The target is ABC transporter G family member 3 (ABCG3) from Arabidopsis thaliana, possibly just one domain of it. Its binding site combines a largely hydrophobic helical surface with neighboring loops.

Target sequence: IAWKDLTVTMKGKRKYSDKVVKSSNGYAFPGTMTVIMGPAKSGKSTLLRALAGRLPPSAKMYGEVFVNGSKSHMPYGSYGFVERETQLIGSLTVREFLYYSALLQLPGFLFQKRSVVEDAIQAMSLSDYANKLIGGHCYMKGLRSGERRRVSIARELVMRPHILFIDEPLYHLDSVSALLMMVTLKKLASMGCTLVFTIYQSSTEVFGLFDRICLLSNGNTLFFGETLACLQHFSNAGFPCPI

Starting binder, an 87-residue helical minibinder: SPEDLQRLAEKIIELTREIFRALLLAKQGDPETALRKIEDLERKLQELEDEIGKYSPEEAKRLQDEVEKLRQLLEYIRKLIEFLLRE

The two are predicted to dock like this:
């Protein structure tokens, strides 16, 4: 996927439109992890949604998005989008939730979807949790935040997407859970899934796992390139790297 | 009592599974039977919500939130089954 001169405007709370993303350029290669980094209100979630075709009705997109060299919309089922906060059904086990999510999204293959569910469980390191309730409160004890976040991603993997967009995969995770998430996503990417996701900030260990960085501030792309080039660029300028 | 709220949580779990069994039945080619099961489950959900309402909001808030999630799920599945019946 690639984007050129991508600008997104949104109606502000005060009756005028602001440019949330300003003439951004970038790309993500198949099977790689491309990370959109930036502080709050940098435009990173808006850029992610623009690339996925998930902009709200109040937003206008200008510029071009290319998938495999074409200006086409991504077909249904070819991509996944994981929201920052995903509503899970606490009264189901992990396996049940993934199976019934598949039933709701995929007509005509009800009896053949068990292998896709098991693959998603394995891909997100959920094998030890597959028969546990998702839960989330005192009367339905269940998963912790790291496991719940991995279930959210696994739900989208049931569709076997070629490209997976994730809004803040590390949201509200402790450092250990965050590292496990990134190692898991790196492995997922190495198996052929193209990952594009947003991150507010990262540790040194997590930063080293990214293939490409799109650094945003106030809608402007401050840097786009390979991770090592990002470190050299800011080191040479004497500016603190995000690590 | 905590034991009573735990028992209600178990009823929510079973009801959730019945909802998904009805969805499976509809997709296996019997949406008419599935719709009747959904209508029965809607009644059971209302009875469960009424029973949870006998407890204080502080005690029951989490269970009420789960019931609301199930109500939204039932509405979605009902519409899906009605669509299947019209084809």
């Amino acid at each position: 996927i690639a984007w050129k001169d991508l600008t997104v405007t949104m109606k502000g709370k005060r009756k005028y439109s602001d440019k949330v993303v300003k003439s951004s350029n970038g790309y993500a290669f198949p099977g790689t992890m491309t990370v959109i980094m930036g502080p709050a209100k940098s435009g990173k979630s808006t850029l992610l949604r623009a690339l996925a075709g998930r902009l709200p009705p109040s937003a206008k997109m200008y510029g071009e998005v290319f998938v495999n060299g074409s200006k086409s919309h991504m077909p249904y089922g070819s991509y996944g989008f994981v929201e920052r906060e995903t509503q899970l059904i606490g009264s189901l086990t992990v396996r049940e939730f993934l199976y019934y999510s598949a039933l709701l999204q995929l007509p005509g293959f009800l009896f053949q979807k068990r292998s896709v569910v098991e693959d998603a469980i394995q891909a997100m390191s959920l094998s030890d949790y597959a028969n546990k309730l998702i839960g989330g409160h005192c009367y339905m004890k269940g998963l912790r935040s790291g496991e719940r976040r991995r279930v959210s991603i696994a739900r989208e993997l049931v569709m076997r997407p070629h490209i997976l967009f994730i809004d803040e995969p590390l949201y509200h995770l402790d450092s250990v859970s965050a590292l496990l998430m990134m190692v898991t996503l790196k492995k997922l990417a190495s198996m052929g899934c193209t990952l594009v996701f947003t991150i507010y900030q990262s540790s040194t260990e997590v930063f080293g796992l990214f293939d490409r960085i799109c650094l945003l501030s106030n809608g402007n792309t401050l840097f786009f390139g390979e991770t090592l080039a990002c470190l050299q660029h800011f080191s040479n300028a004497g500016f603190p790297c995000p690590i | 009592s905590p034991e009573d709220l735990q028992r209600l949580a178990e009823k929510i779990i079973e009801l959730t599974r019945e909802i998904f069994r009805a969805l499976l039945l509809a997709k296996q080619g019997d949406p008419e039977t599935a719709l009747r099961k959904i209508e029965d489950l809607e009644r059971k959900l209302q009875e469960l919500e009424d029973e949870i309402g006998k407890y204080s909001p502080e005690e029951a808030k989490r269970l009420q939130d789960e019931v609301e999630k199930l109500r939204q799920l039932l509405e979605y599945i009902r519409k899906l089954i009605e669509f299947l019946l019209r084809e």

All structures here are modeled, and every binding effect is a prediction drawn from them, not a measurement.

Binder helix 1 initially supplies most of the interface. Its early turns meet target Y139 and M140, F20 rests against target I89, L92 and Y100, and R17 forms a salt bridge with target E96. Farther along, L23, L24 and K27 reach target L103, L104 and L110. Helix 3 adds contacts alongside. Each step modifies the template, meaning the best design so far, and replacement positions always refer to the binder.

## Step 1: Positions 9, 13 and 23

The replacements are A to F at position 9, I to Y at position 13 and L to W at position 23. Binding is predicted to be far looser than for the template.

In the template, A9 contacts target Y139 and M140, I13 contacts target S91 and M140, and L23 contacts target L104. With aromatic rings at these helix 1 positions, the binder cannot be placed reliably. Crowding is a plausible cause, although no single replacement can be blamed. The template stands.

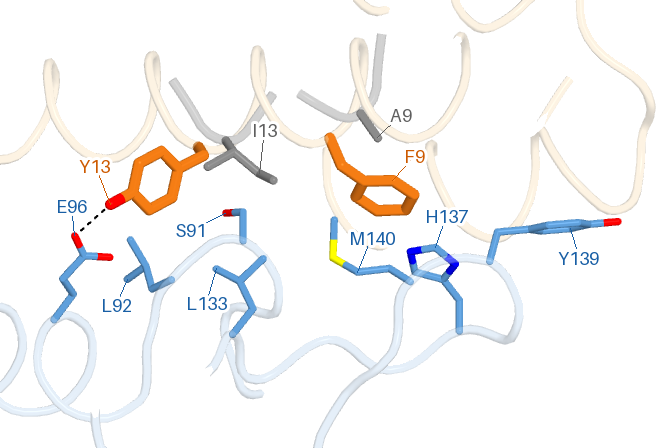
I to Y at position 13 and A to F at position 9 near target S91, Y139 and M140, with old side chains gray, new ones orange and target residues blue. Dashes in these pictures mark polar contacts in a single prediction; a bond that most other predictions lack is treated as absent in the text.

## Step 2: Positions 19, 72 and 73

This step combines I to A at position 19, Q to E at position 72 and L to W at position 73. Predicted affinity goes up.

On helix 3, L73 only grazes target I89, whereas W73 packs against it. Position 72 gives up a marginal contact with target Q87, and position 19 has no lasting contact either way. The binder also shifts, gaining contacts with target Y99, L103 and C138 while losing some packing on M140 and a hydrogen bond to S91. The broad indole ring may cover the hydrophobic I89 better than leucine does, but its effect is not isolated. All three replacements enter the template.

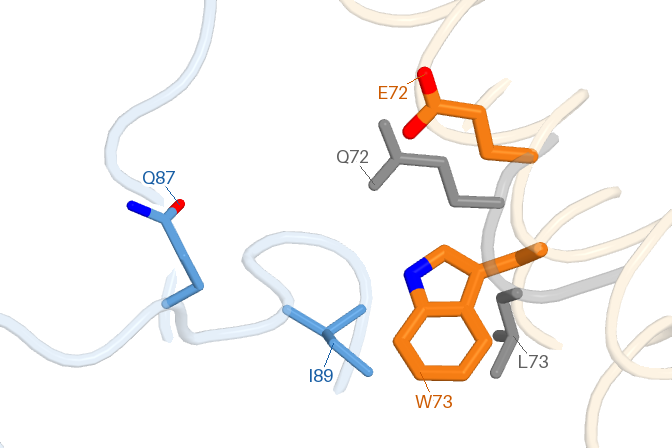
L to W at position 73 and Q to E at position 72, with target Q87 and I89.

## Step 3: Positions 19 and 72

With A to V at position 19 and E to D at position 72, the variant is expected to bind about as well as the template.

Neither position engages the target steadily, before or after, which may explain the tolerance. Binder Q6 loses its hydrogen bond to the backbone of target Y139 without evident cost. Neither replacement is kept.

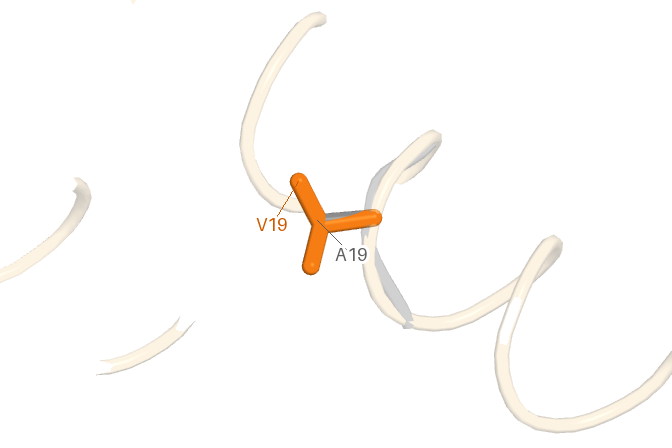
A to V at position 19, with no target residue close enough to draw.

## Step 4: Positions 19 and 83

Here A to V at position 19 accompanies F to R at position 83. Modeled binding is on par with the template.

Position 83 on helix 3, like position 19 on helix 1, makes no stable target contact with either side chain. The interface appears not to need this aromatic ring. The template is unchanged.

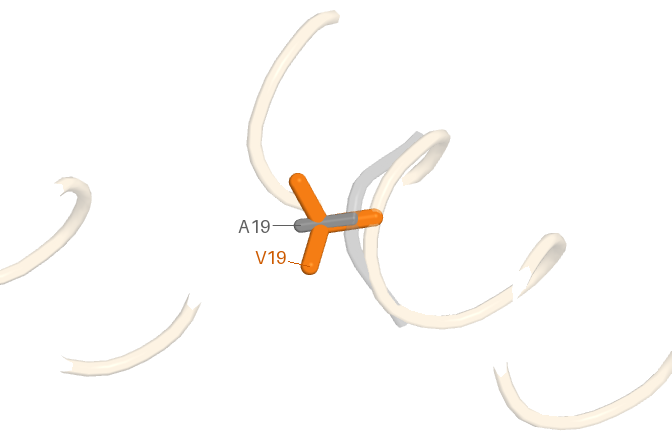
A to V at position 19, without nearby target residues.

## Step 5: Positions 19 and 27

A to V at position 19 is now paired with K to R at position 27. Predicted affinity goes down slightly.

K27 on helix 1 lies against target L103, while R27 instead forms a hydrogen bond to that residue's backbone. V19 still has no steady contact and appears in two neutral variants, so arginine is the likelier cause. A hydrogen bond must repay the cost of displacing water, and this one may not offset the lost packing. Both replacements are set aside.

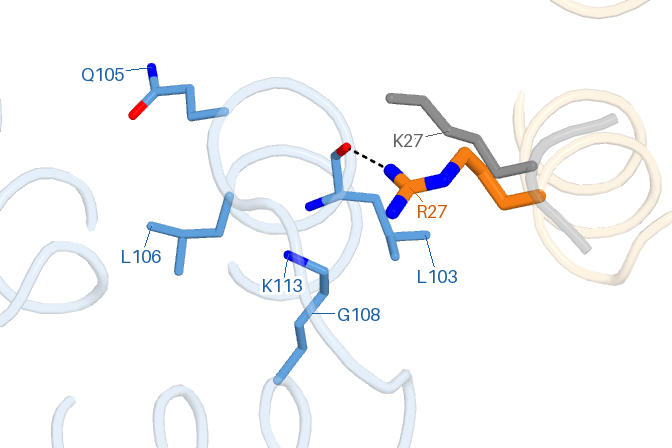
K to R at position 27, with target L103, Q105 and L106.

## Step 6: Positions 14, 62 and 74

The replacements are E to R at position 14, R to Y at position 62 and L to I at position 74. The variant is expected to bind more tightly than the template.

On helix 3, R62 touches target C138, whereas Y62 spreads across H137, C138 and Y139. A flat ring plausibly suits this ring-bearing loop better than a flexible, charged chain. Elsewhere, binder I12 and E66 gain packing on target M140, and T16 on target L92. Positions 14 and 74 have no steady contacts, making tyrosine the likely but unproven contributor. All three are carried forward.

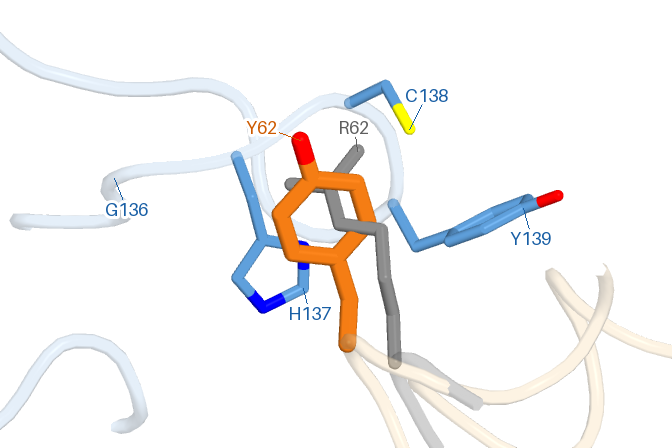
R to Y at position 62, with target H137, C138 and Y139.

## Step 7: Position 74

I to L at position 74 restores the original residue. Computed binding is level with the template.

Neither isomer holds a target contact, although binder K27 gains a hydrogen bond to the backbone of target L103. This reversal suggests that the preceding gain comes from position 62, position 14 or both. The template retains I74.

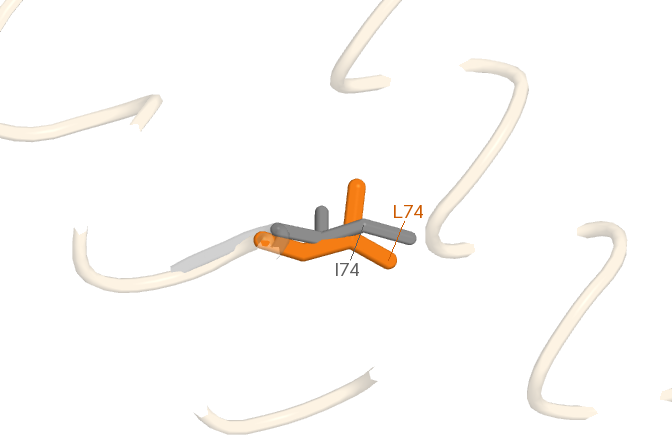
I to L at position 74, with no target residue in range.

## Step 8: Position 83

With F to E at position 83, predicted affinity rises slightly.

Neither residue makes steady contact with the target, so contacts do not explain the gain. Since the variant with arginine here is neutral, negative charge may matter more than removal of the ring. E83 joins the template.

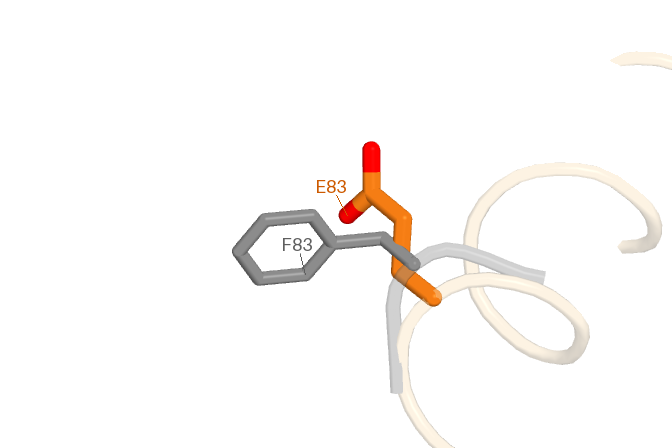
F to E at position 83, with no target residue nearby.

## Step 9: Positions 33 and 51

With T to E at position 33 and E to K at position 51, the variant is predicted to bind as well as the template.

Both lie on helix 2 and have no persistent target contact. Binder Y62 picks up packing on target Y139, a contact that comes and goes between models, while Q6 and A9 lose packing on target Y139 and M140, respectively. The template stays as it is.

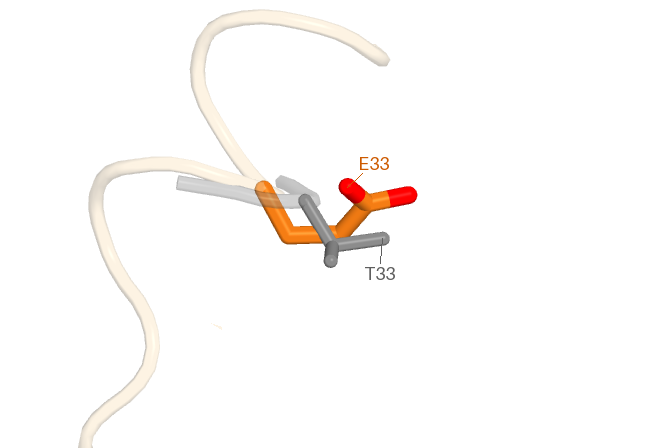
T to E at position 33, with no target residue close enough to show.

## Step 10: Position 64

The replacement is Q to R at position 64. Modeled binding roughly matches the template.

This helix 3 position neighbors interface residues, yet neither side chain settles on the target. Binder Y62 again gains contact with target Y139, with no apparent benefit. Q64 remains.

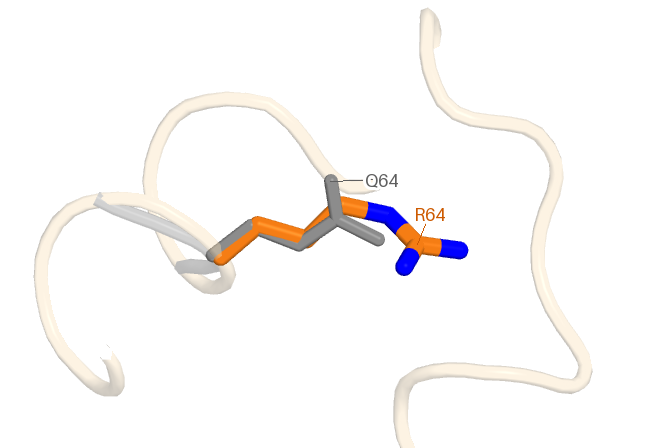
Q to R at position 64, without neighboring target residues.

## Step 11: Position 5

For L to M at position 5, predicted affinity stays about the same.

Both side chains pack against target Y139 from the start of helix 1, suggesting that either nonpolar chain can cover the ring. Other contacts rearrange, with binder K27 taking over from L24 against target L110, for example. The template keeps L5.

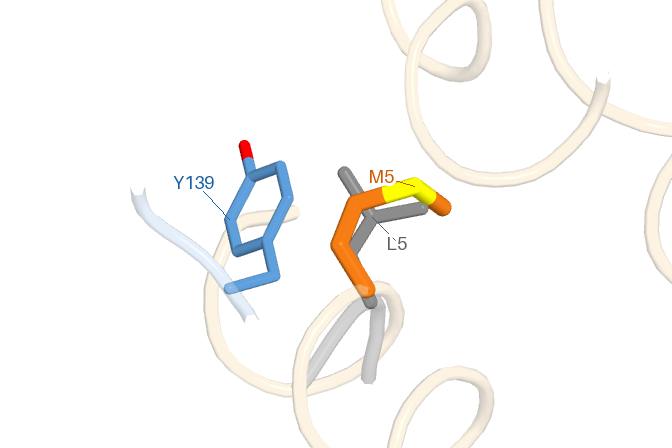
L to M at position 5, with target Y139.

## Step 12: Position 80

With L to I at position 80, the variant is expected to bind as well as the template.

Both isomers only brush target L104 from helix 3. Binder Y76 gains packing on that leucine, while A9 loses contact with target M140 and L24 with target Y99, changes that may cancel. The variant is not adopted.

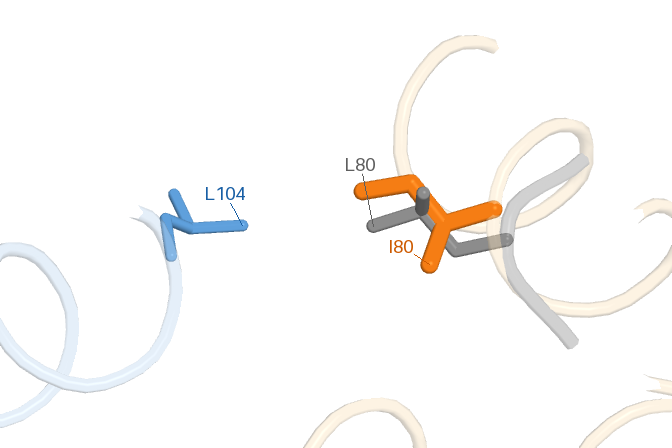
L to I at position 80, with target L104.

## Step 13: Positions 58 and 80

This step joins E to L at position 58 with L to I at position 80. Binding is predicted to be slightly tighter than for the template.

Position 58 on helix 3 has no stable target contact in either form, and I80 still just grazes target L104. Binder Y62 and Y76 gain packing on target Y139 and L104, but they also do so in neutral variants. Because I80 alone is neutral, the gain probably reflects L58 or the pairing, for reasons the contacts leave unclear. Both enter the template.

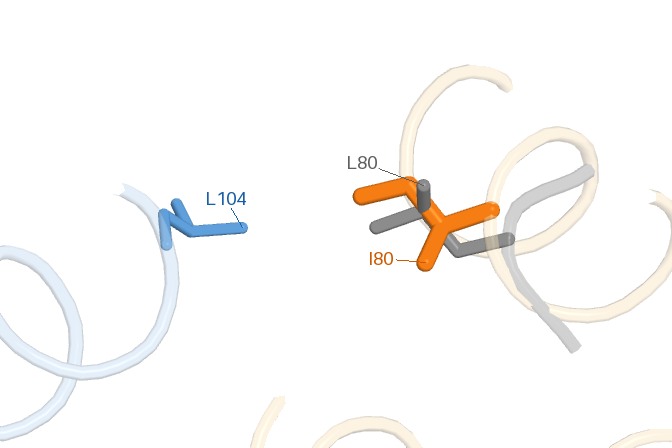
L to I at position 80, beside target L104.

## Step 14: Positions 6, 20 and 66

The replacements are Q to N at position 6, F to L at position 20 and E to S at position 66. Predicted affinity falls sharply.

Each side chain becomes smaller. Q6 packs on target Y139 and hydrogen-bonds to its backbone, whereas N6 hardly reaches it. L20 keeps target Y100 and meets E96, but loses I89 and L92, which F20 covers. S66 preserves the hydrogen bond to target H137 but not the packing on H137 and M140. Other contacts are both gained and lost. Reduced reach probably explains the decline, although the three effects cannot be separated. None is retained.

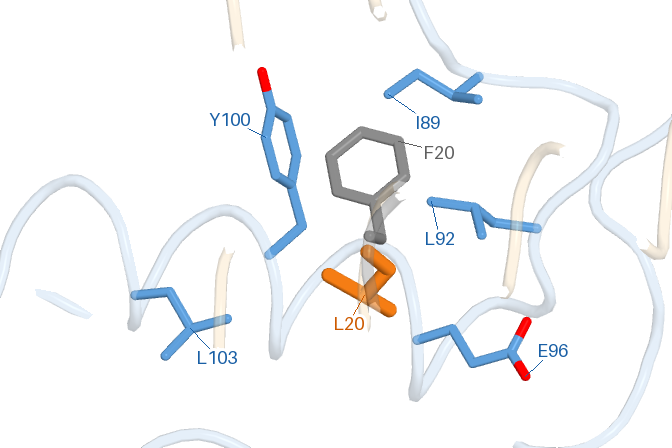
F to L at position 20, with target I89, L92, E96 and Y100.

## The resulting design

The best design is the template from step 13. It carries R14, A19, L58, Y62, E72, W73, I74, I80 and E83, and is predicted to bind far better than the starting binder, with moderate confidence in its modeled interface.

Final sequence: SPEDLQRLAEKIIRLTREAFRALLLAKQGDPETALRKIEDLERKLQELEDEIGKYSPLEAKYLQDEVEKLREWIEYIRKIIEELLRE

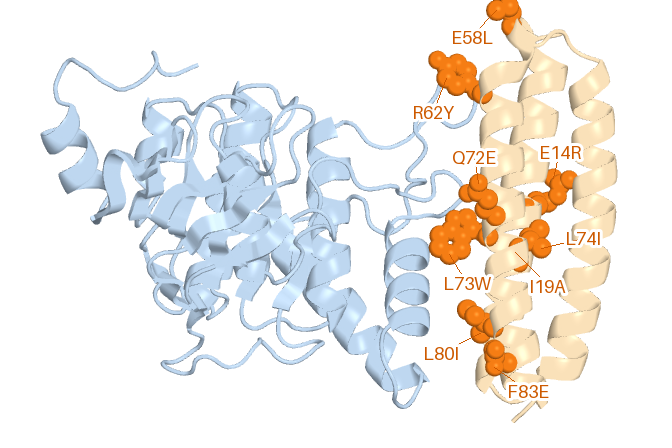
The final complex, with the target pale blue, the binder pale orange and side chains that differ from the start as orange spheres.

Against this target, the predictions favor a closely fitted, mostly hydrophobic helix 1. Leucine or methionine at position 5, along with Q6, A9, I12 and I13, covers target Y139 and M140. Aromatic F20 spans target I89, L92 and Y100, positively charged R17 pairs with target E96, and L23, L24 and K27 gather around target L103. On helix 3, the favored designs place Y62 and the long, polar E66 against the target loop around H137, with aromatic W73 and Y76 over the patch formed by target I89 and L104. Several of these preferences rest on grouped replacements or on contacts alone.

The predictions argue against enlarging positions 9, 13 and 23 together, shrinking positions 6, 20 and 66 together and, more weakly, placing arginine at position 27. Steps confined to positions outside the interface bring slight predicted gains at most.